# Changes to an antibody Fv against an ACT domain-containing protein

The target was an ACT domain-containing protein from the Telluria group, and the sequence used may represent one domain of it.

Target sequence: MPIPAPPRYSGSMELHEKIFRLRVERDVATATMETVLAVLRRGGLGLHSLSMAPGRHGVDVHVRVQADAPEPLLLCRLRLCNIIGVLKIRELPSAPDRRT

Starting Fv, heavy (VH) and light (VL) chains: VH: QVQLTESGPGLVAPSQSLSITCTVSGFSLEDYLVHWVRQPPGKGLEWLVVIISEEYAMYNSALKSRLSISKDNSKSQVFLKMNSLQTDDTAMYYCARQMYFDYWGQGTTLTVSS VL: DIELTQSPATLSVTPGDSVSLSCRASQSVGHNLHWYQQKSHESPRLLIKYASRLHSGIPSRFSGSGSGTDFTLSINSVETEDFGMYFCQQSVDLPLTFGGGTKLEIK

Backbone model:
Amino acid sequence: MPIPAPPRYSGSMELHEKIFRLRVERDVATATMETVLAVLRRGGLGLHSLSMAPGRHGVDVHVRVQADAPEPLLLCRLRLCNIIGVLKIRELPSAPDRRT
Amino acid sequence: QVQLTESGPGLVAPSQSLSITCTVSGFSLEDYLVHWVRQPPGKGLEWLVVIISEEYAMYNSALKSRLSISKDNSKSQVFLKMNSLQTDDTAMYYCARQMYFDYWGQGTTLTVSS
Amino acid sequence: DIELTQSPATLSVTPGDSVSLSCRASQSVGHNLHWYQQKSHESPRLLIKYASRLHSGIPSRFSGSGSGTDFTLSINSVETEDFGMYFCQQSVDLPLTFGGGTKLEIK
């Protein structure tokens, strides 16, 4: 299924969140991160934070993303895995819901 | 050495259930997606399911009502169950990793016959 | 679902010939198109990932090109071990789908 333009979901009282750790190929890191951000935007995901640091085997990237529903977050992992330059990806444990 | 190995029952009667296991080595199930793909004799490949986490999977909608998948990251195992088997479920069943399938198991044959 | 149409269905050649196999997608898959070889009684083997990236360990006589909806796998100077089935696969949308295959056979 092609990805439609993301719906604007208002009225949700529940905030869903995931943290992904990506390993990104050093020589193409800038282009790879442009694609990562495009995946987040097209998926309708909120970007809470992003950090990058050099690692031994590439660039280590932590991205914290939020959505009004869980489905966009599930698809996000699949789409991030599909990016040229993302060498591997792992979901990290996230803090409990931070609506307080 | 990256390796995937399927194991299953071989022969199953119609209306029964299939349970097959993919055992992996050389990588962590936390870092790589594992999929199940099947191939009927002499035919093409059909994607069945991907396990995303211990709690979530995404299924081929044509088969979703009959499939369930789970994994145990600590045992490096992925488990597939398919209910209500029919003769046209006869196929080679593969597990494979990533979104471009860089490693495949050798496959396990399922024959559904009375 | 994204349909992948491979042509020709069968391609008969003599070793040493150069060949091209086609894969067309029913809608754009960008560069997320991958090619596999499958010999009798074997698992598929990844040849090309992301339309044009040669997979580690694959001979350089294999190459891939294309983007969007039209893709080509090329084999320069076919060798006897190259005969078998070739499949394309898209990874842009679920369900992941494969083409129907092209059989490469000896003339």

The site on the target comprised a helix face bearing L74, L75, R77, L78, C81 and N82, the loop from I83 to G85, and the strand from L87 to E91, together with E25 from another loop. Binder residues are marked heavy or light, and numbering is sequential along each chain rather than by an antibody scheme. All structures and outcomes came from computation, and none was measured by experiment.

## 1. Heavy V50F

The predicted effect of heavy V50F on binding was strongly detrimental relative to the starting design, the first running best. Heavy V50, in CDR-H2, had rested against target L78, and with phenylalanine there the complex could not be modelled reliably. The ring was probably too large for the space beside the helix.

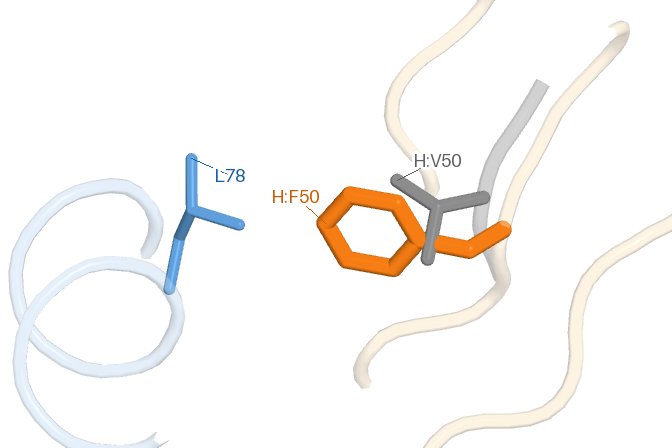
Heavy V50F beside target L78, with the old side chain in gray, the new one in orange and the target in blue. Dashes in these pictures mark polar contacts in a single prediction; a bond that most other predictions lack is treated as absent in the text.

## 2. Heavy Y32N

Heavy Y32N was flagged in the prediction as probably looser than the running best. The CDR-H1 tyrosine had lain against target K88, whereas asparagine only grazed target R77. Neighbouring heavy D31 also lost its packing and salt bridge with K88. New contacts from heavy L33 to target L78 and from light R53 to target I84 did not compensate.

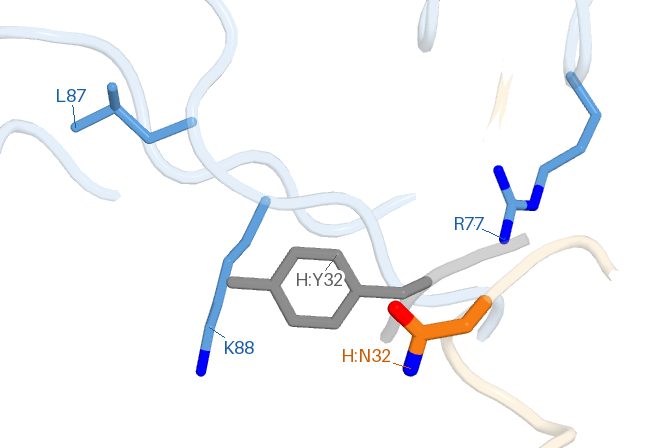
Heavy Y32N with target R77, L87 and K88.

## 3. Heavy I52E

As a variant of the running best, heavy I52E was computed to be a far weaker binder. Heavy I52, in CDR-H2, had packed against target R77 and L78 and hydrogen-bonded to R77 through its backbone. The mutant had no dependable binding pose. Burying a carboxylate beside a leucine likely cost more than the nearby arginine could repay.

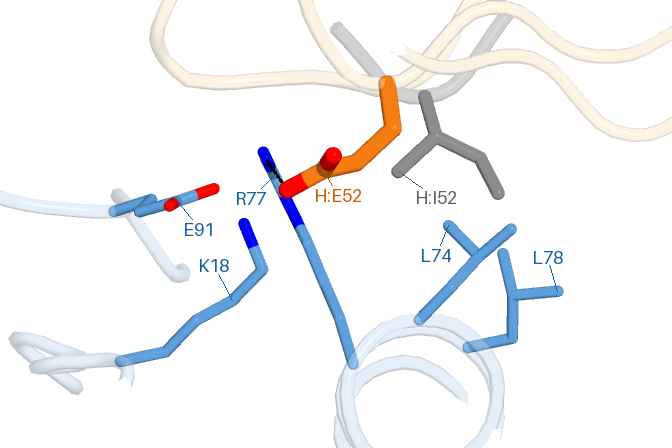
Heavy I52E with target K18, L74, R77, L78 and E91.

## 4. Heavy I52V

In the presence of heavy I52V, modelled binding appeared essentially unaffected. Valine kept the backbone hydrogen bond to target R77 and the packing against R77 and L78. A branched nonpolar side chain seemed sufficient here, even one carbon smaller. The running best retained isoleucine.

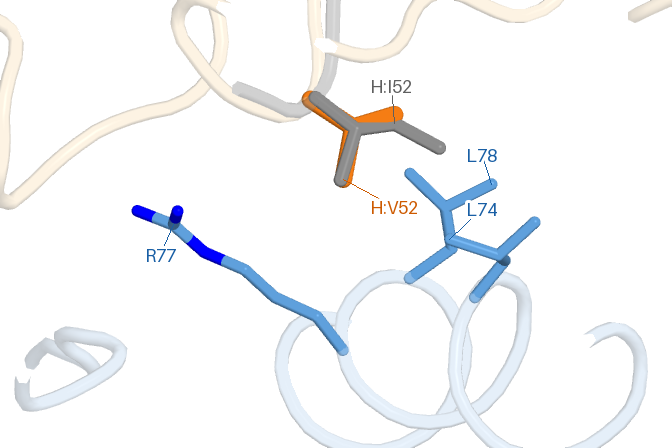
Heavy I52V with target L74, R77 and L78.

## 5. Heavy V50I

The heavy V50I change seemed to do little to predicted binding and was not kept. Although larger, isoleucine only brushed target L78, where valine had packed. The position apparently tolerated a little extra aliphatic bulk, though not the rigid ring of phenylalanine.

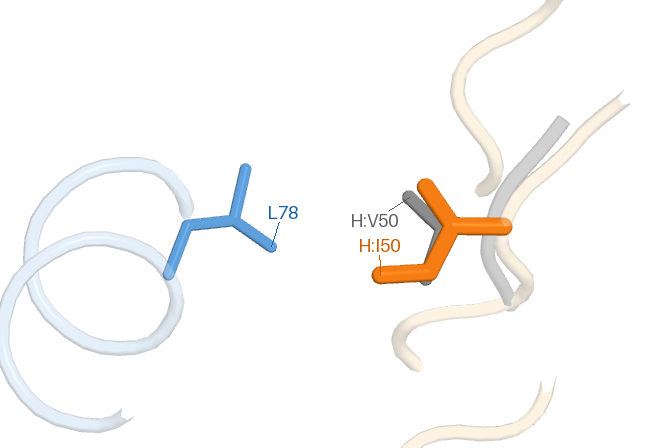
Heavy V50I with target L78.

## 6. Heavy Y32L

For heavy Y32L, the computed call was weakened binding relative to the running best. Leucine gave up the tyrosine's contact with target K88 for a glancing one with target L87, and heavy E30 lost its salt bridge to target R90. Since asparagine had also fallen short, the likely requirement was a flat ring able to lie along the lysine's hydrocarbon stem.

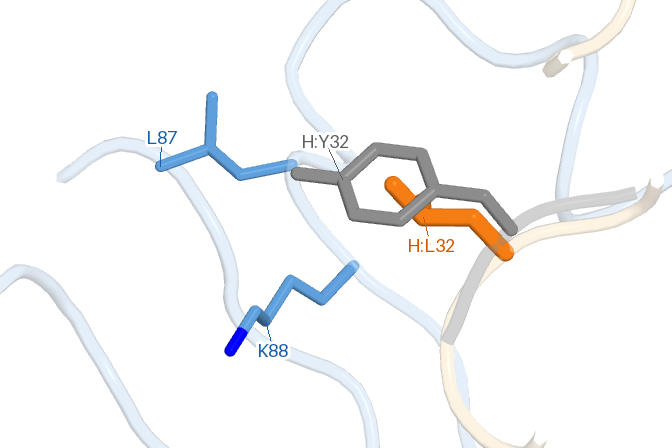
Heavy Y32L with target L87 and K88.

## 7. Heavy E30Y

The predicted effect of heavy E30Y on binding was about neutral. At this CDR-H1 position, tyrosine preserved the backbone hydrogen bond to target R77 and the packing against target R90, but not the salt bridge. Light R53 gained contact with target I84. The charge pair therefore looked replaceable when the other contacts survived. Glutamate stayed.

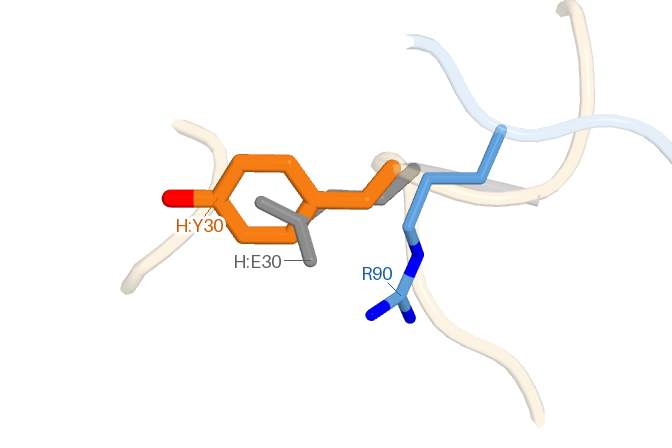
Heavy E30Y with target R90.

## 8. Light S91Q

Light S91Q was flagged by the computation as probably much looser than the running best. Light S91, in CDR-L3, had hydrogen-bonded to target N82 through both backbone and side chain. The mutant could not be placed on the target with confidence, suggesting that glutamine was too long for such a close approach.

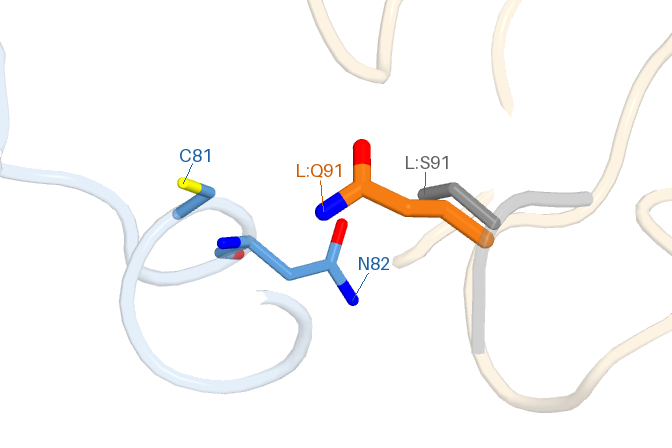
Light S91Q laid onto the earlier design's pose, with target C81 and N82.

## 9. Light L94E

As a variant of the running best, light L94E was predicted to be a stronger binder. The CDR-L3 leucine had packed against target L78. Glutamate maintained that contact and added a salt bridge to target R79, as its nonpolar stem and charged tip allow.

Elsewhere, heavy D31 formed a backbone-to-backbone hydrogen bond with target I89, heavy Q98 hydrogen-bonded to the backbone of target L87, and heavy M99 reached target L78. The gain may thus have reflected better seating of the whole Fv as much as the new charge pair. This mutant became the running best.

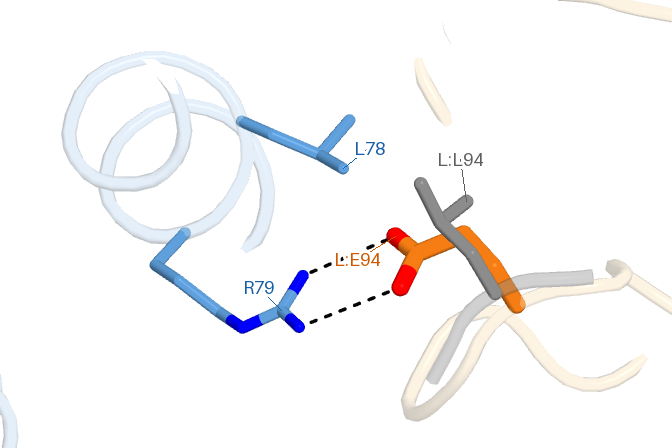
Light L94E with target L78 and R79.

## 10. Light Y50L

In the presence of light Y50L, predicted binding appeared greatly diminished. In the running best, this CDR-L2 tyrosine had spread over target N82, I83 and I84, where the helix gives way to a loop. Leucine yielded no trustworthy complex, probably because it could not cover the same surface as the broad ring.

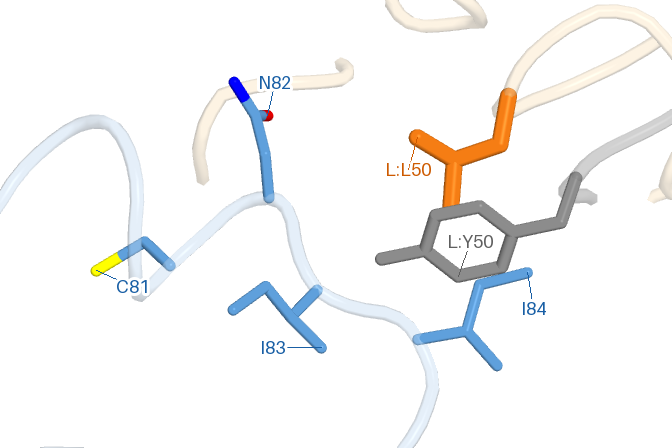
Light Y50L with target C81, N82, I83 and I84.

## 11. Light S91Q

The light S91Q change, now made in the design carrying light E94, seemed to hurt predicted binding severely. The serine had still been hydrogen-bonded to target N82, and glutamine again left the pose uncertain. The change nearby in CDR-L3 had apparently made no room for a longer side chain.

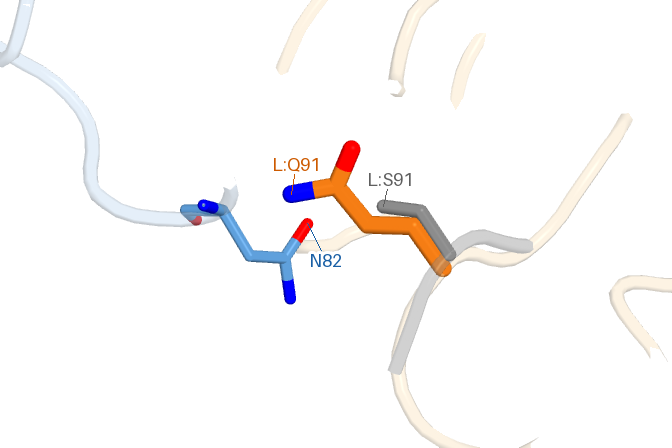
Light S91Q laid onto the earlier design's pose, with target N82.

## 12. Light E94Q

For light E94Q, the computed call was greatly weakened binding relative to the running best. The neutral amide lost the salt bridge to target R79 and scarcely reached target L78. The backbone bond between heavy D31 and target I89 also disappeared, as did the packing of heavy I52 against target R77. Because charge and packing were lost together, the drop could not be assigned to charge alone.

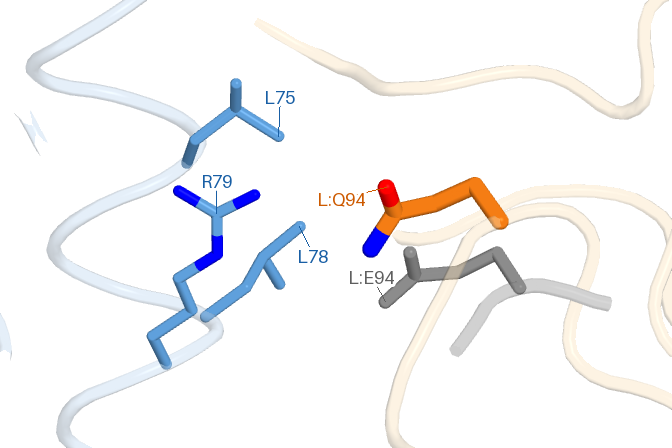
Light E94Q with target L75, L78 and R79.

## 13. Heavy Y56F

The predicted effect of heavy Y56F on binding was favorable. Both rings sat against target L74 from CDR-H2, so the contacts did not explain the gain. One possibility was that removing the hydroxyl spared the cost of stripping water from it beside a nonpolar patch. This mutant, carrying heavy F56 and light E94, became the running best.

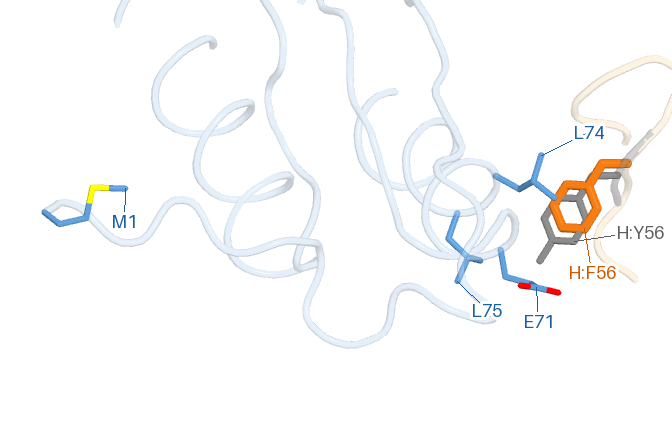
Heavy Y56F with target M1, E71, L74 and L75.

## 14. Heavy L33M

Heavy L33M was flagged in the prediction as probably looser than the running best. The CDR-H1 leucine had packed against target R77 and C81, and methionine kept these contacts while adding target L78. The contacts therefore did not account for the loss, although fixing a more flexible side chain in place may have carried a cost.

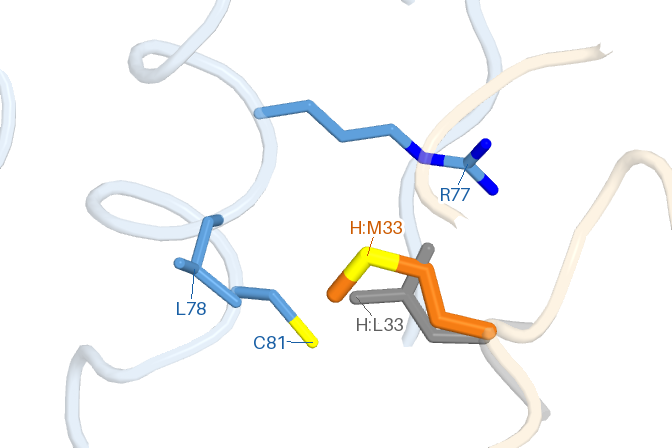
Heavy L33M with target R77, L78 and C81.

## 15. Light N32P

As a variant of the running best, light N32P was predicted to bind about equally well. This CDR-L1 asparagine had hydrogen-bonded to target N82 in the starting design but by now only skimmed it. Proline packed against N82, and light Y50 gained a hydrogen bond to that residue's backbone. These additions brought no clear benefit, and the change was not kept.

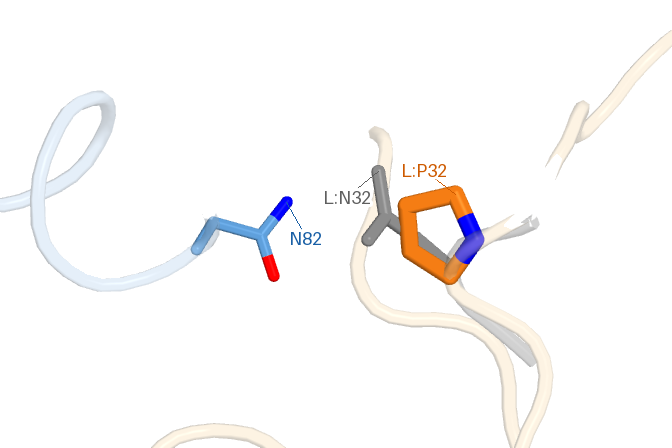
Light N32P with target N82.

## 16. Light E94L

In the presence of light E94L, a return to the starting residue, modelled binding appeared about the same. In the running best with heavy F56, the glutamate no longer showed a salt bridge to target R79 and simply lay against target L78, as leucine also did. Its earlier advantage thus seemed to depend on the surrounding design. Packing against L78 was what both residues shared and glutamine had lacked. Glutamate was retained.

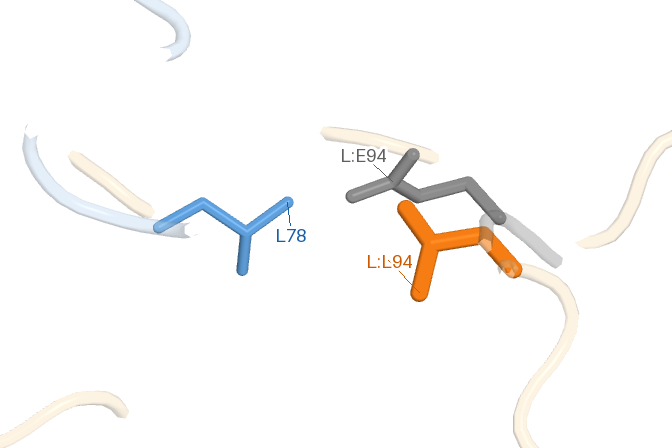
Light E94L with target L78.

## 17. Heavy L33E

The heavy L33E change seemed to hurt predicted binding badly. Leucine had covered target R77 and C81, whereas glutamate gave no reliable arrangement of the complex. As at heavy position 52, the probable cause was a charge forced into a closely packed region, which the neighbouring arginine did not offset.

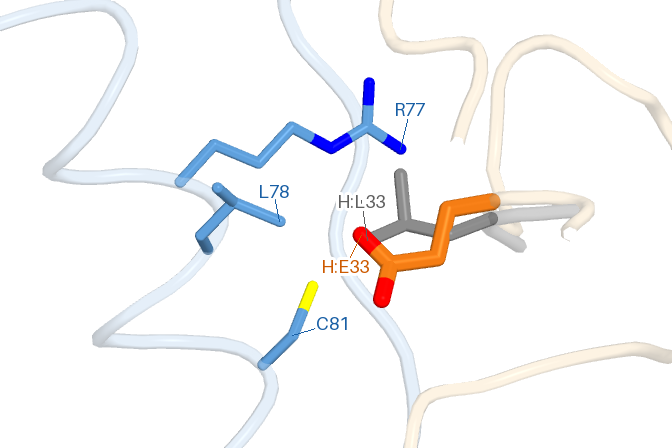
Heavy L33E laid onto the earlier design's pose, with target R77, L78 and C81.

## 18. Heavy E30P

For heavy E30P, the computed call was much weaker binding than the running best. The backbone hydrogen bond to target R77 survived, but the packing and salt bridge with target R90 did not. Heavy D31 picked up packing against R90, yet heavy Y32 came away from target K88, heavy L33 from target R77, and heavy Q98 from the backbone of target L87. Tyrosine had earlier given up the same salt bridge at no evident cost, so proline's constrained backbone had probably disturbed CDR-H1 more widely.

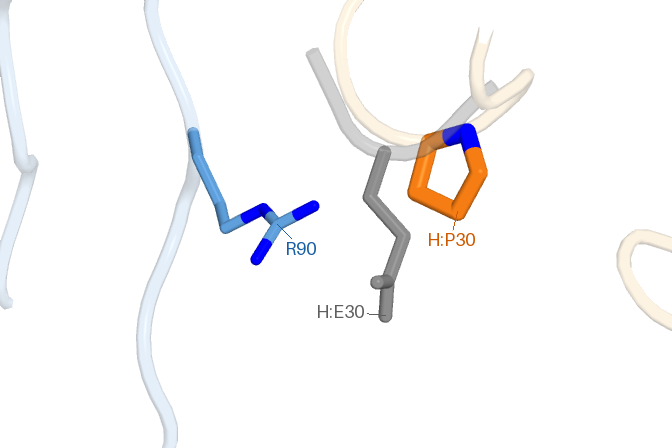
Heavy E30P with target R90.

## The final design

The overall best was mutant 13, carrying light L94E and heavy Y56F. It was predicted to bind far better than the starting design, and its interface was modelled with confidence.

Final sequence: VH: QVQLTESGPGLVAPSQSLSITCTVSGFSLEDYLVHWVRQPPGKGLEWLVVIISEEFAMYNSALKSRLSISKDNSKSQVFLKMNSLQTDDTAMYYCARQMYFDYWGQGTTLTVSS VL: DIELTQSPATLSVTPGDSVSLSCRASQSVGHNLHWYQQKSHESPRLLIKYASRLHSGIPSRFSGSGSGTDFTLSINSVETEDFGMYFCQQSVDEPLTFGGGTKLEIK

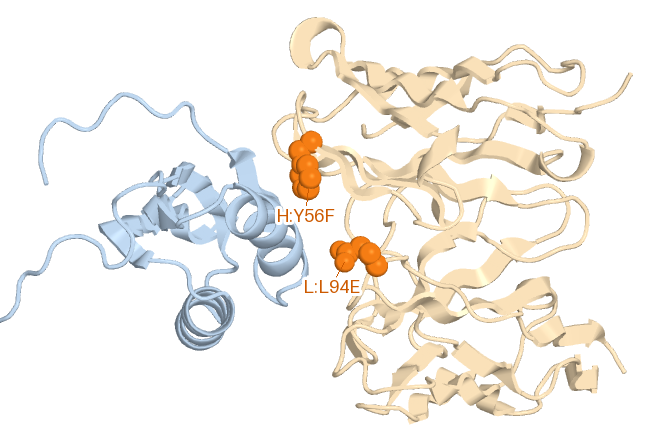
The whole final complex, with the target in pale blue, the binder in pale orange and the changed side chains, heavy F56 and light E94, as orange spheres.

## What this target wants from a binder

Along the target helix, the predictions favored nonpolar side chains of well-matched size: leucine at heavy 33 against target R77 and C81, valine or isoleucine at heavy 50 and 52 near target L78, and phenylalanine at heavy 56 against target L74. Heavy M58 and M99 also covered this face but were never varied. Light 94 did best with a side chain that packed against target L78, and glutamate matched or exceeded leucine depending on the background.

Where the helix ended, the predictions favored a small hydrogen-bonding serine at light 91 for target N82, and a tyrosine at light 50 across target N82 to I84. Along the strand they favored tyrosine at heavy 32 against target K88. Acidic heavy E30 and D31 complemented the strand's basic residues, although tyrosine served about as well at heavy 30.

The predictions disfavored glutamate at heavy 33 or 52, methionine at heavy 33, a large ring at heavy 50, glutamine at light 91 or 94, loss of the ring at heavy 32 or light 50, and proline at heavy 30.